# Mutating a nanobody against prolectin

The target is C-type lectin domain family 17, member A (prolectin), from Percomorphaceae.

Target sequence: METKWKDDNVTRAQWSIDQYCPKDNNRRTCKACQSGWLNSTSICYAVNNAERSYHKTWEEARENCTGKNSDLAVIVNEAQKKFTTDNSWSSSGISGYWIGLKVEDGRWKWVDGTNLTNDSWIEPPVNGRCATSLQSQGWRSVNCADKNAWICGKKALSV

Starting nanobody, numbered sequentially along the chain: QVQLVESGGALVQPGGSLRLSCAASGFTVSGRWPRWYRQAPGKEREWVAGMFHFTGETSYEDSVKGRFTISRDDARNTVYLQMNSLKPEDTAVYYCNVLDEDEYWGQGTQVTVSS

Modelled complex:
Amino acid sequence: METKWKDDNVTRAQWSIDQYCPKDNNRRTCKACQSGWLNSTSICYAVNNAERSYHKTWEEARENCTGKNSDLAVIVNEAQKKFTTDNSWSSSGISGYWIGLKVEDGRWKWVDGTNLTNDSWIEPPVNGRCATSLQSQGWRSVNCADKNAWICGKKALSV
Amino acid sequence: QVQLVESGGALVQPGGSLRLSCAASGFTVSGRWPRWYRQAPGKEREWVAGMFHFTGETSYEDSVKGRFTISRDDARNTVYLQMNSLKPEDTAVYYCNVLDEDEYWGQGTQVTVSS
Repeated sequence: METKWKDDNVTRAQWSIDQYCPKDNNRRTCKACQSGWLNSTSICYAVNNAERSYHKTWEEARENCTGKNSDLAVIVNEAQKKFTTDNSWSSSGISGYWIGLKVEDGRWKWVDGTNLTNDSWIEPPVNGRCATSLQSQGWRSVNCADKNAWICGKKALSV
Repeated sequence: QVQLVESGGALVQPGGSLRLSCAASGFTVSGRWPRWYRQAPGKEREWVAGMFHFTGETSYEDSVKGRFTISRDDARNTVYLQMNSLKPEDTAVYYCNVLDEDEYWGQGTQVTVSS
């Protein structure tokens, strides 16, 4: 009876290691986020500065993020807020970037189902409102049906 | 070995122009987030200009908008800052920064705008 490896799982695992842990000067340095995503505090962020004609409502932006195996950014501490706000630059008629915060049942709620814990970061909740981030303004409450740029977030790989 | 090296800083008169260069080695700037910062004496380092990864569009701090232009030359792996209509307030050490999952900084180049 002959047993052979017919599964190339080893090759796929090696490809994954090479993609996230490339060698540099004979050392492997593993990266926690894929190319083009910004890494901060174990979260990867994609700042999508789409041209105005491709701006999305909050729900459409959320669908874009879920299509990238992510969601709209969830921001739970000062360091995450500073990082994402500092990278929310104004360009091409961008007045804000959607984040994963929406008013539901009279409360600000993140896309992961948790409530906003720091009320001072945004105006009081009004039904039909969603949150944007912009470098010079911080967070703003705007109509969820407005069209804006957006930020996706997902957990960084453990390295 | 990863490195960013700025050059082109000089003493110029108000109203003059300078072009700063930031040469990268050990990685490519194409498809990343190149940016310029500056630090005036006794002040915190401040963002001046940046280039978006996904679209290549540019953004500027309000006080330099219309006067400064960030660009890159992928063939030379170099980021530029063209500075026109310089003012004494623009006097600072200018730093090149490139951000991806890692953040790279240059050593800085001095720009002095003075009569």

All structures and effects described here come from computation, not experiment.

## Step 1: T55S

What is the expected effect of T55S on binding?

Prediction: Likely weaker than the starting design, our first template.

Thr55, in the binder's CDR2, hydrogen-bonds to target Asn49. Serine keeps the hydroxyl but lacks a methyl group that may help position it. The mutant has no reliable binding pose to check this against, and the template stays.

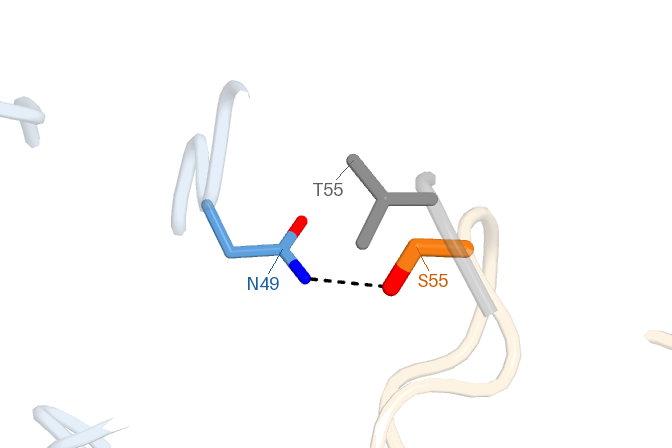
T55S beside target Asn49, with the old side chain in gray, the new in orange and the target in blue. These views use one predicted model apiece and draw its polar contacts as dashes; some don't hold up in repeat predictions, and the text doesn't count them.

## Step 2: F52D

Does F52D help or hurt?

Prediction: It hurts badly.

Phe52 in CDR2 rests against target Asn49 and Trp89. With aspartate, the model cannot place the binder confidently. A short, charged side chain is probably a poor substitute for a ring beside tryptophan, so Phe52 remains.

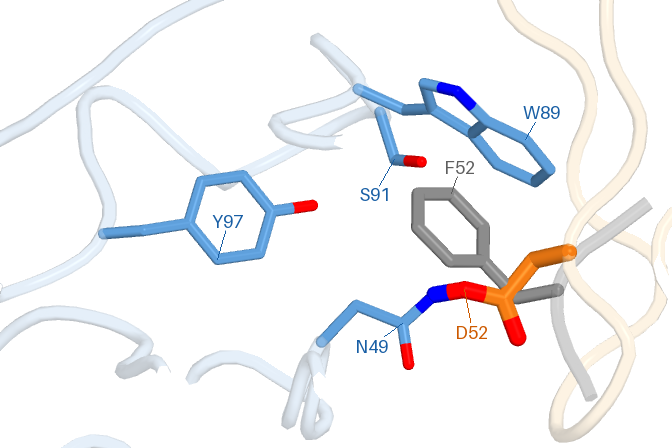
F52D with target Asn49, Trp89, Ser91 and Tyr97.

## Step 3: W33Y

Is predicted binding gained or reduced with W33Y?

Prediction: Greatly reduced.

Trp33 in CDR1 lies against a hydrophobic patch formed by target Leu38, Val47 and Trp89. The tyrosine version finds no convincing pose, perhaps because its smaller ring cannot cover that patch. The template is unchanged.

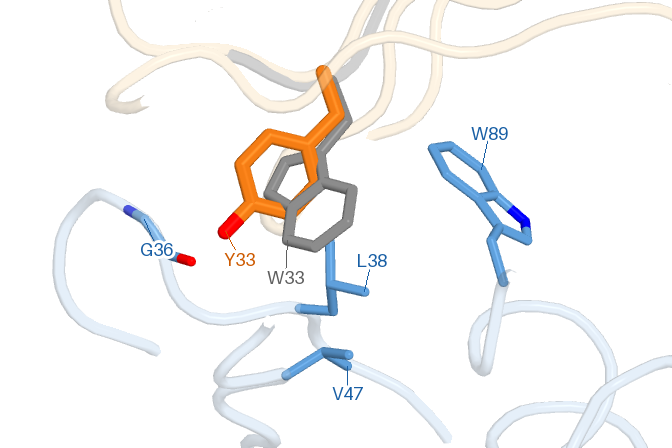
W33Y laid onto the earlier pose, with target Gly36, Leu38, Val47 and Trp89.

## Step 4: F52Y/H53P/D100G

Should I expect a better binder if I order F52Y/H53P/D100G?

Prediction: Yes, and it becomes the template.

Tyr52 keeps phenylalanine's contacts with target Asn49 and Trp89 and adds hydrogen bonds to target Tyr97 and the Trp89 backbone. Pro53 only grazes target Gly36, where histidine sat snugly. In CDR3, Asp100 merely brushed the target, whereas Gly100 forms a backbone-to-backbone hydrogen bond with its Asn39.

Binder Phe54 and Glu101 also gain contact with target Gly36 and Cys33, respectively. The new hydrogen bonds may explain the gain, but no single mutation can be credited.

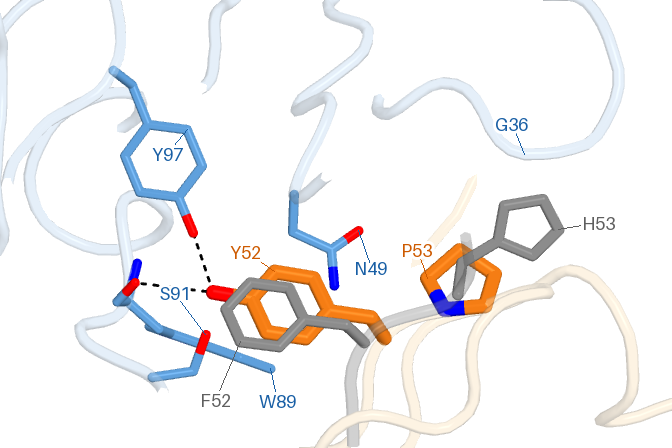
F52Y/H53P with target Gly36, Asn49, Trp89, Ser91 and Tyr97.

## Step 5: G31T

How is G31T expected to compare with the template?

Prediction: Likely much improved, so it carries forward.

Gly31 in CDR1 shares a backbone hydrogen bond with target Gly36, while Thr31 only skims target Ser35 and Gly36. Binder Thr55 also loses its bond to target Asn49, so that bond appears dispensable here. These contacts don't explain the improvement, though threonine may steady the loop.

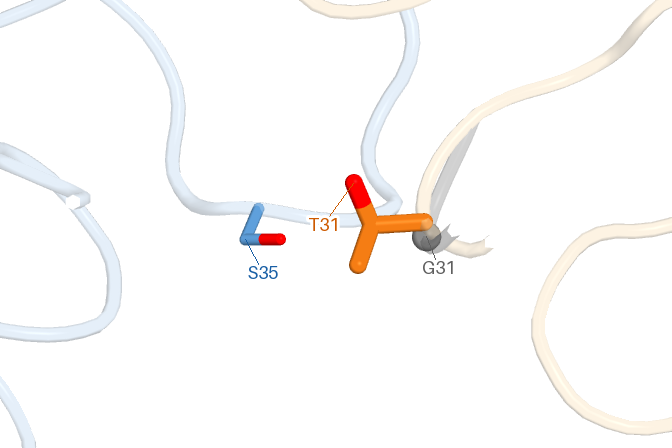
G31T beside target Ser35.

## Step 6: D102T

Does D102T help or hurt?

Prediction: Neither, and the template keeps Asp102.

This CDR3 aspartate forms a salt bridge with target Lys31, while threonine makes no lasting contact. The bridge seems to add little in this template, possibly because water competes for both charges.

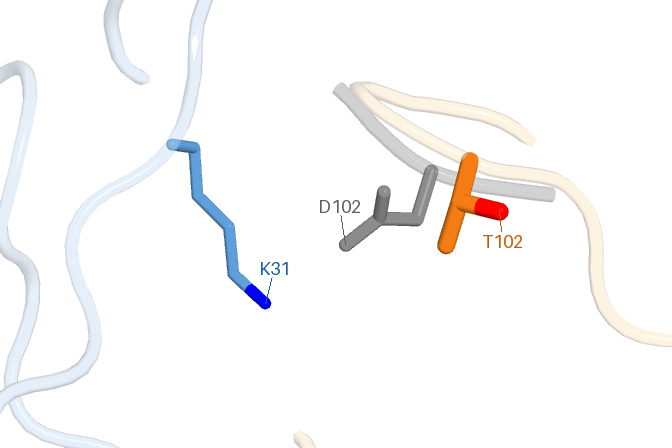
D102T beside target Lys31.

## Step 7: P53L

Does P53L gain or lose predicted binding?

Prediction: It loses a great deal.

Pro53 makes only glancing contact with target Gly36, yet leucine leaves the pose uncertain. Contacts alone don't account for this. Proline may suit the shape of CDR2, although the starting design manages with histidine. Pro53 stays.

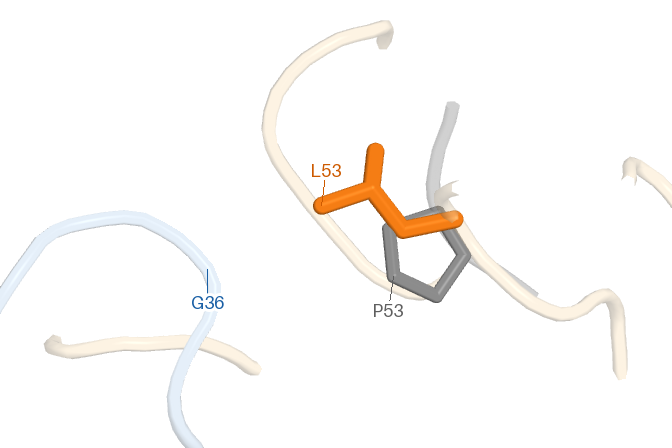
P53L beside target Gly36.

## Step 8: R35F

Would ordering R35F be expected to give me a better binder?

Prediction: No, a far worse one.

Binder Arg35 hydrogen-bonds to target Asn87 and leans on target Trp89. Phenylalanine gives no dependable pose and is dropped. It offers neither hydrogen-bond donors nor the positive charge that can favor a tryptophan face, and either loss could matter.

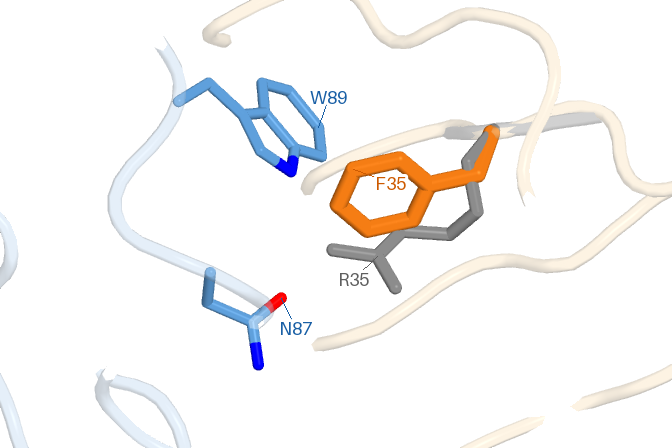
R35F laid onto the earlier pose, with target Asn87 and Trp89.

## Step 9: E101N

What binding outcome is expected from E101N?

Prediction: Likely an improvement, making this the new template.

Glu101 in CDR3 sits against target Lys31 and Cys33, and its backbone bonds to target Asn39. Asn101 contacts all three and hydrogen-bonds to the backbone of target Ala32 and Cys33. A short amide that both donates and accepts hydrogen bonds seems to suit this loop better than a long acid.

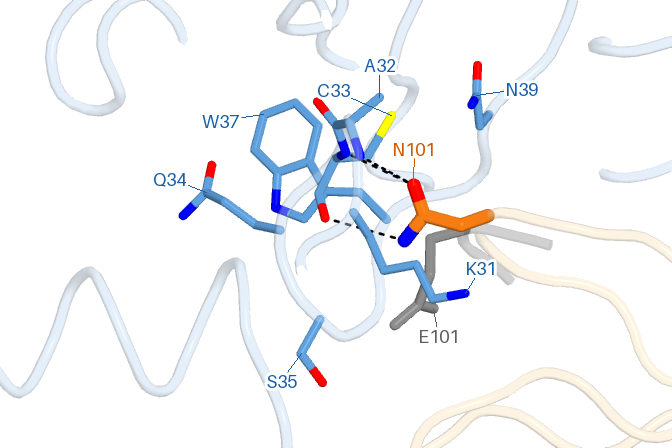
E101N with target Lys31, Ala32, Cys33, Gln34, Ser35, Trp37 and Asn39.

## Step 10: F27S/S59N/G100F

Does F27S/S59N/G100F help or hurt?

Prediction: It hurts severely, and none of it is kept.

In the template, Phe27 in CDR1 brushes target Asp24, Ser59 in CDR2 touches target Trp89 and bonds to the target's Ser90 backbone, and Gly100 bonds to target Asn39. The mutant has no trustworthy pose. Extra bulk at 59 or 100 could disrupt those close approaches, but the three effects can't be separated.

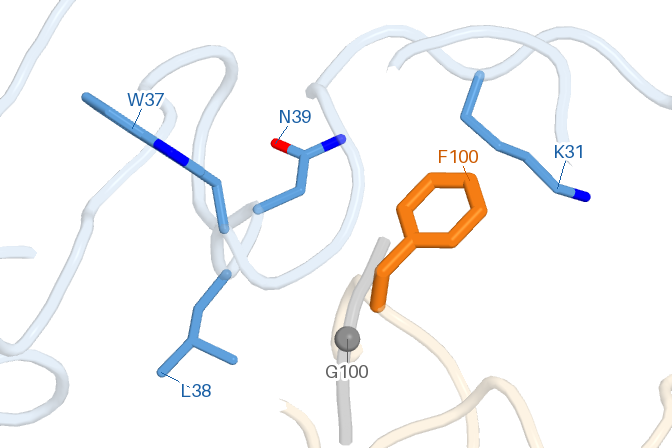
G100F with target Lys31, Trp37, Leu38 and Asn39.

## Step 11: Y52F/S59N/N101S

Is predicted binding gained or reduced with Y52F/S59N/N101S?

Prediction: Sharply reduced, so the template holds.

No clear pose emerges. Phe52 lacks the hydroxyl for bonding to target Tyr97, and Ser101 may be too short to reach the target backbone at Ala32 and Cys33. Asn59, replacing the serine beside target Trp89, features in two large setbacks now, but always with other mutations.

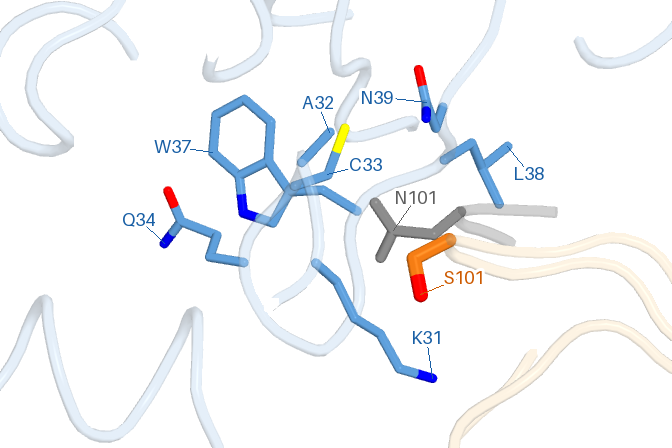
N101S with target Lys31, Ala32, Cys33, Gln34, Trp37, Leu38 and Asn39.

## Step 12: R32Y

If I order R32Y, should I expect a better binder?

Prediction: No, a worse one.

Arg32 in CDR1 forms a salt bridge with target Asp24 but also sits near the positive charge of target Lys31. Tyrosine removes both interactions and hardly reaches that lysine. The attraction apparently outweighs the repulsion, and Arg32 stays.

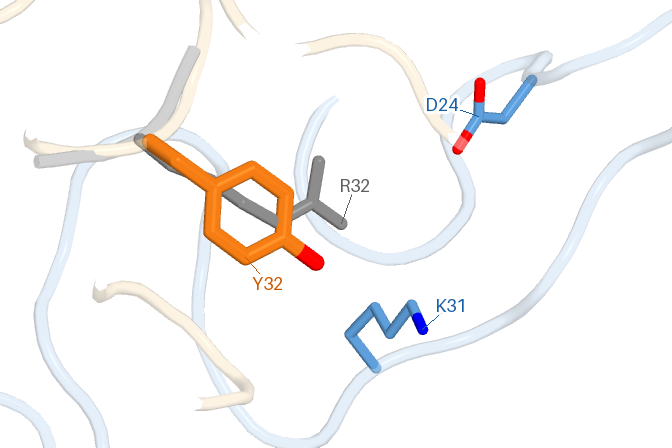
R32Y with target Asp24 and Lys31.

## Step 13: T31N/F54L/L99G

How is T31N/F54L/L99G expected to bind relative to the template?

Prediction: Likely far more weakly, so it is set aside.

Asn31 skims target Ser35 and Gly36 much as threonine does, but Leu54 loses phenylalanine's hold on them. In CDR3, Leu99 nestles against target Leu38 and Phe83, whereas glycine scarcely meets Leu38. Binder Glu57 gains a hydrogen bond to target Ser92. Lost packing plausibly dominates, though no mutation is isolated.

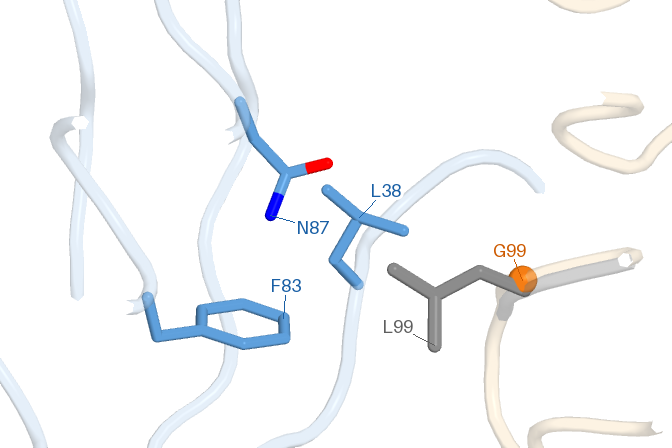
L99G with target Leu38, Phe83 and Asn87.

## Step 14: W33F/Y52M/G100D

Does W33F/Y52M/G100D help or hurt?

Prediction: It hurts greatly, and the template stands.

The pose becomes unreliable. Besides covering the hydrophobic patch, Trp33 in this template hydrogen-bonds to the backbone of target Gly36, which phenylalanine's ring cannot do. Met52 gives up the ring beside target Trp89 and the hydroxyl near target Tyr97. Asp100 restores a residue that previously lacked the backbone bond to target Asn39. Any of these could contribute.

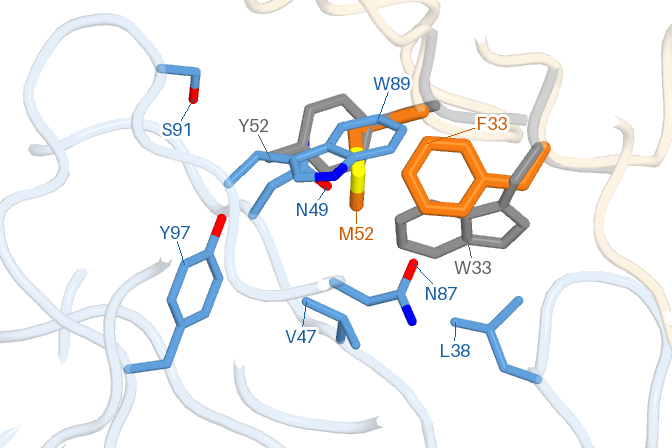
W33F/Y52M laid onto the earlier pose, with target Leu38, Val47, Asn49, Asn87, Trp89, Ser91 and Tyr97.

## Step 15: D102Q

Does predicted binding rise or fall with D102Q?

Prediction: It falls steeply, and Asp102 stays.

Glutamine trades the salt bridge to target Lys31 for a faint contact. Threonine loses that bridge without penalty in step 6, so charge alone is not a sufficient explanation. Glutamine's length could matter, as could the neighboring E101N now in the template.

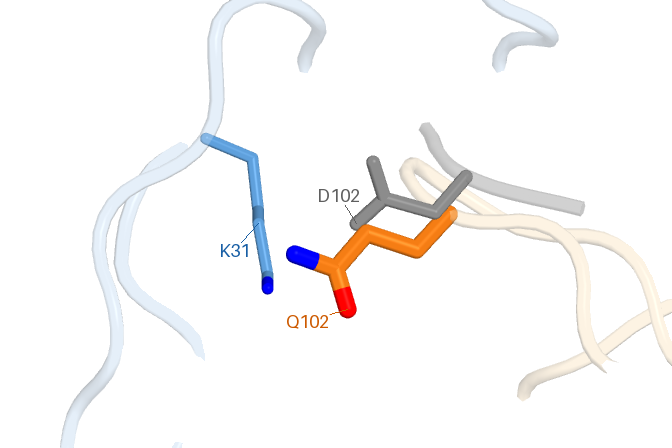
D102Q beside target Lys31.

## What this target wants

The best design is the template from step 9, carrying G31T/F52Y/H53P/D100G/E101N. It has a confidently modelled interface and is predicted to bind far better than the start.

Final sequence: QVQLVESGGALVQPGGSLRLSCAASGFTVSTRWPRWYRQAPGKEREWVAGMYPFTGETSYEDSVKGRFTISRDDARNTVYLQMNSLKPEDTAVYYCNVLGNDEYWGQGTQVTVSS

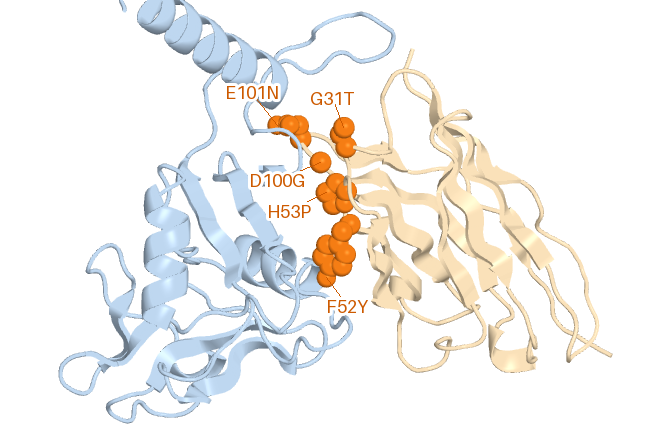
The final complex, with the target in pale blue, the binder in pale orange and the side chains that differ from the start as orange spheres.

The predictions favor surrounding target Trp89 with the binder's Trp33, Arg35, Tyr52, Ser59 and framework Trp47. The support is most direct for tryptophan at 33, arginine at 35 and an aromatic ring at 52. Binder Leu99 adds hydrophobic contact with target Leu38 and Phe83, and Phe54 covers target Ser35 and Gly36, though neither is tested alone.

Beyond this core, the predictions favor compact residues that hydrogen-bond closely to the target, with Asn101 reaching the backbone of its Ala32 and Cys33, and Gly100 meeting its Asn39. They also favor binder Arg32 opposite target Asp24, and binder Thr31 and Pro53 despite their light contacts.

The changes to avoid, by these predictions, are a smaller ring at binder position 33, an acid at 52, leucine at 53, serine at 55 and aromatic replacements for Arg32 or Arg35. At 102, aspartate is the safe choice, threonine is tolerated in an earlier template, and glutamine is strongly disfavored.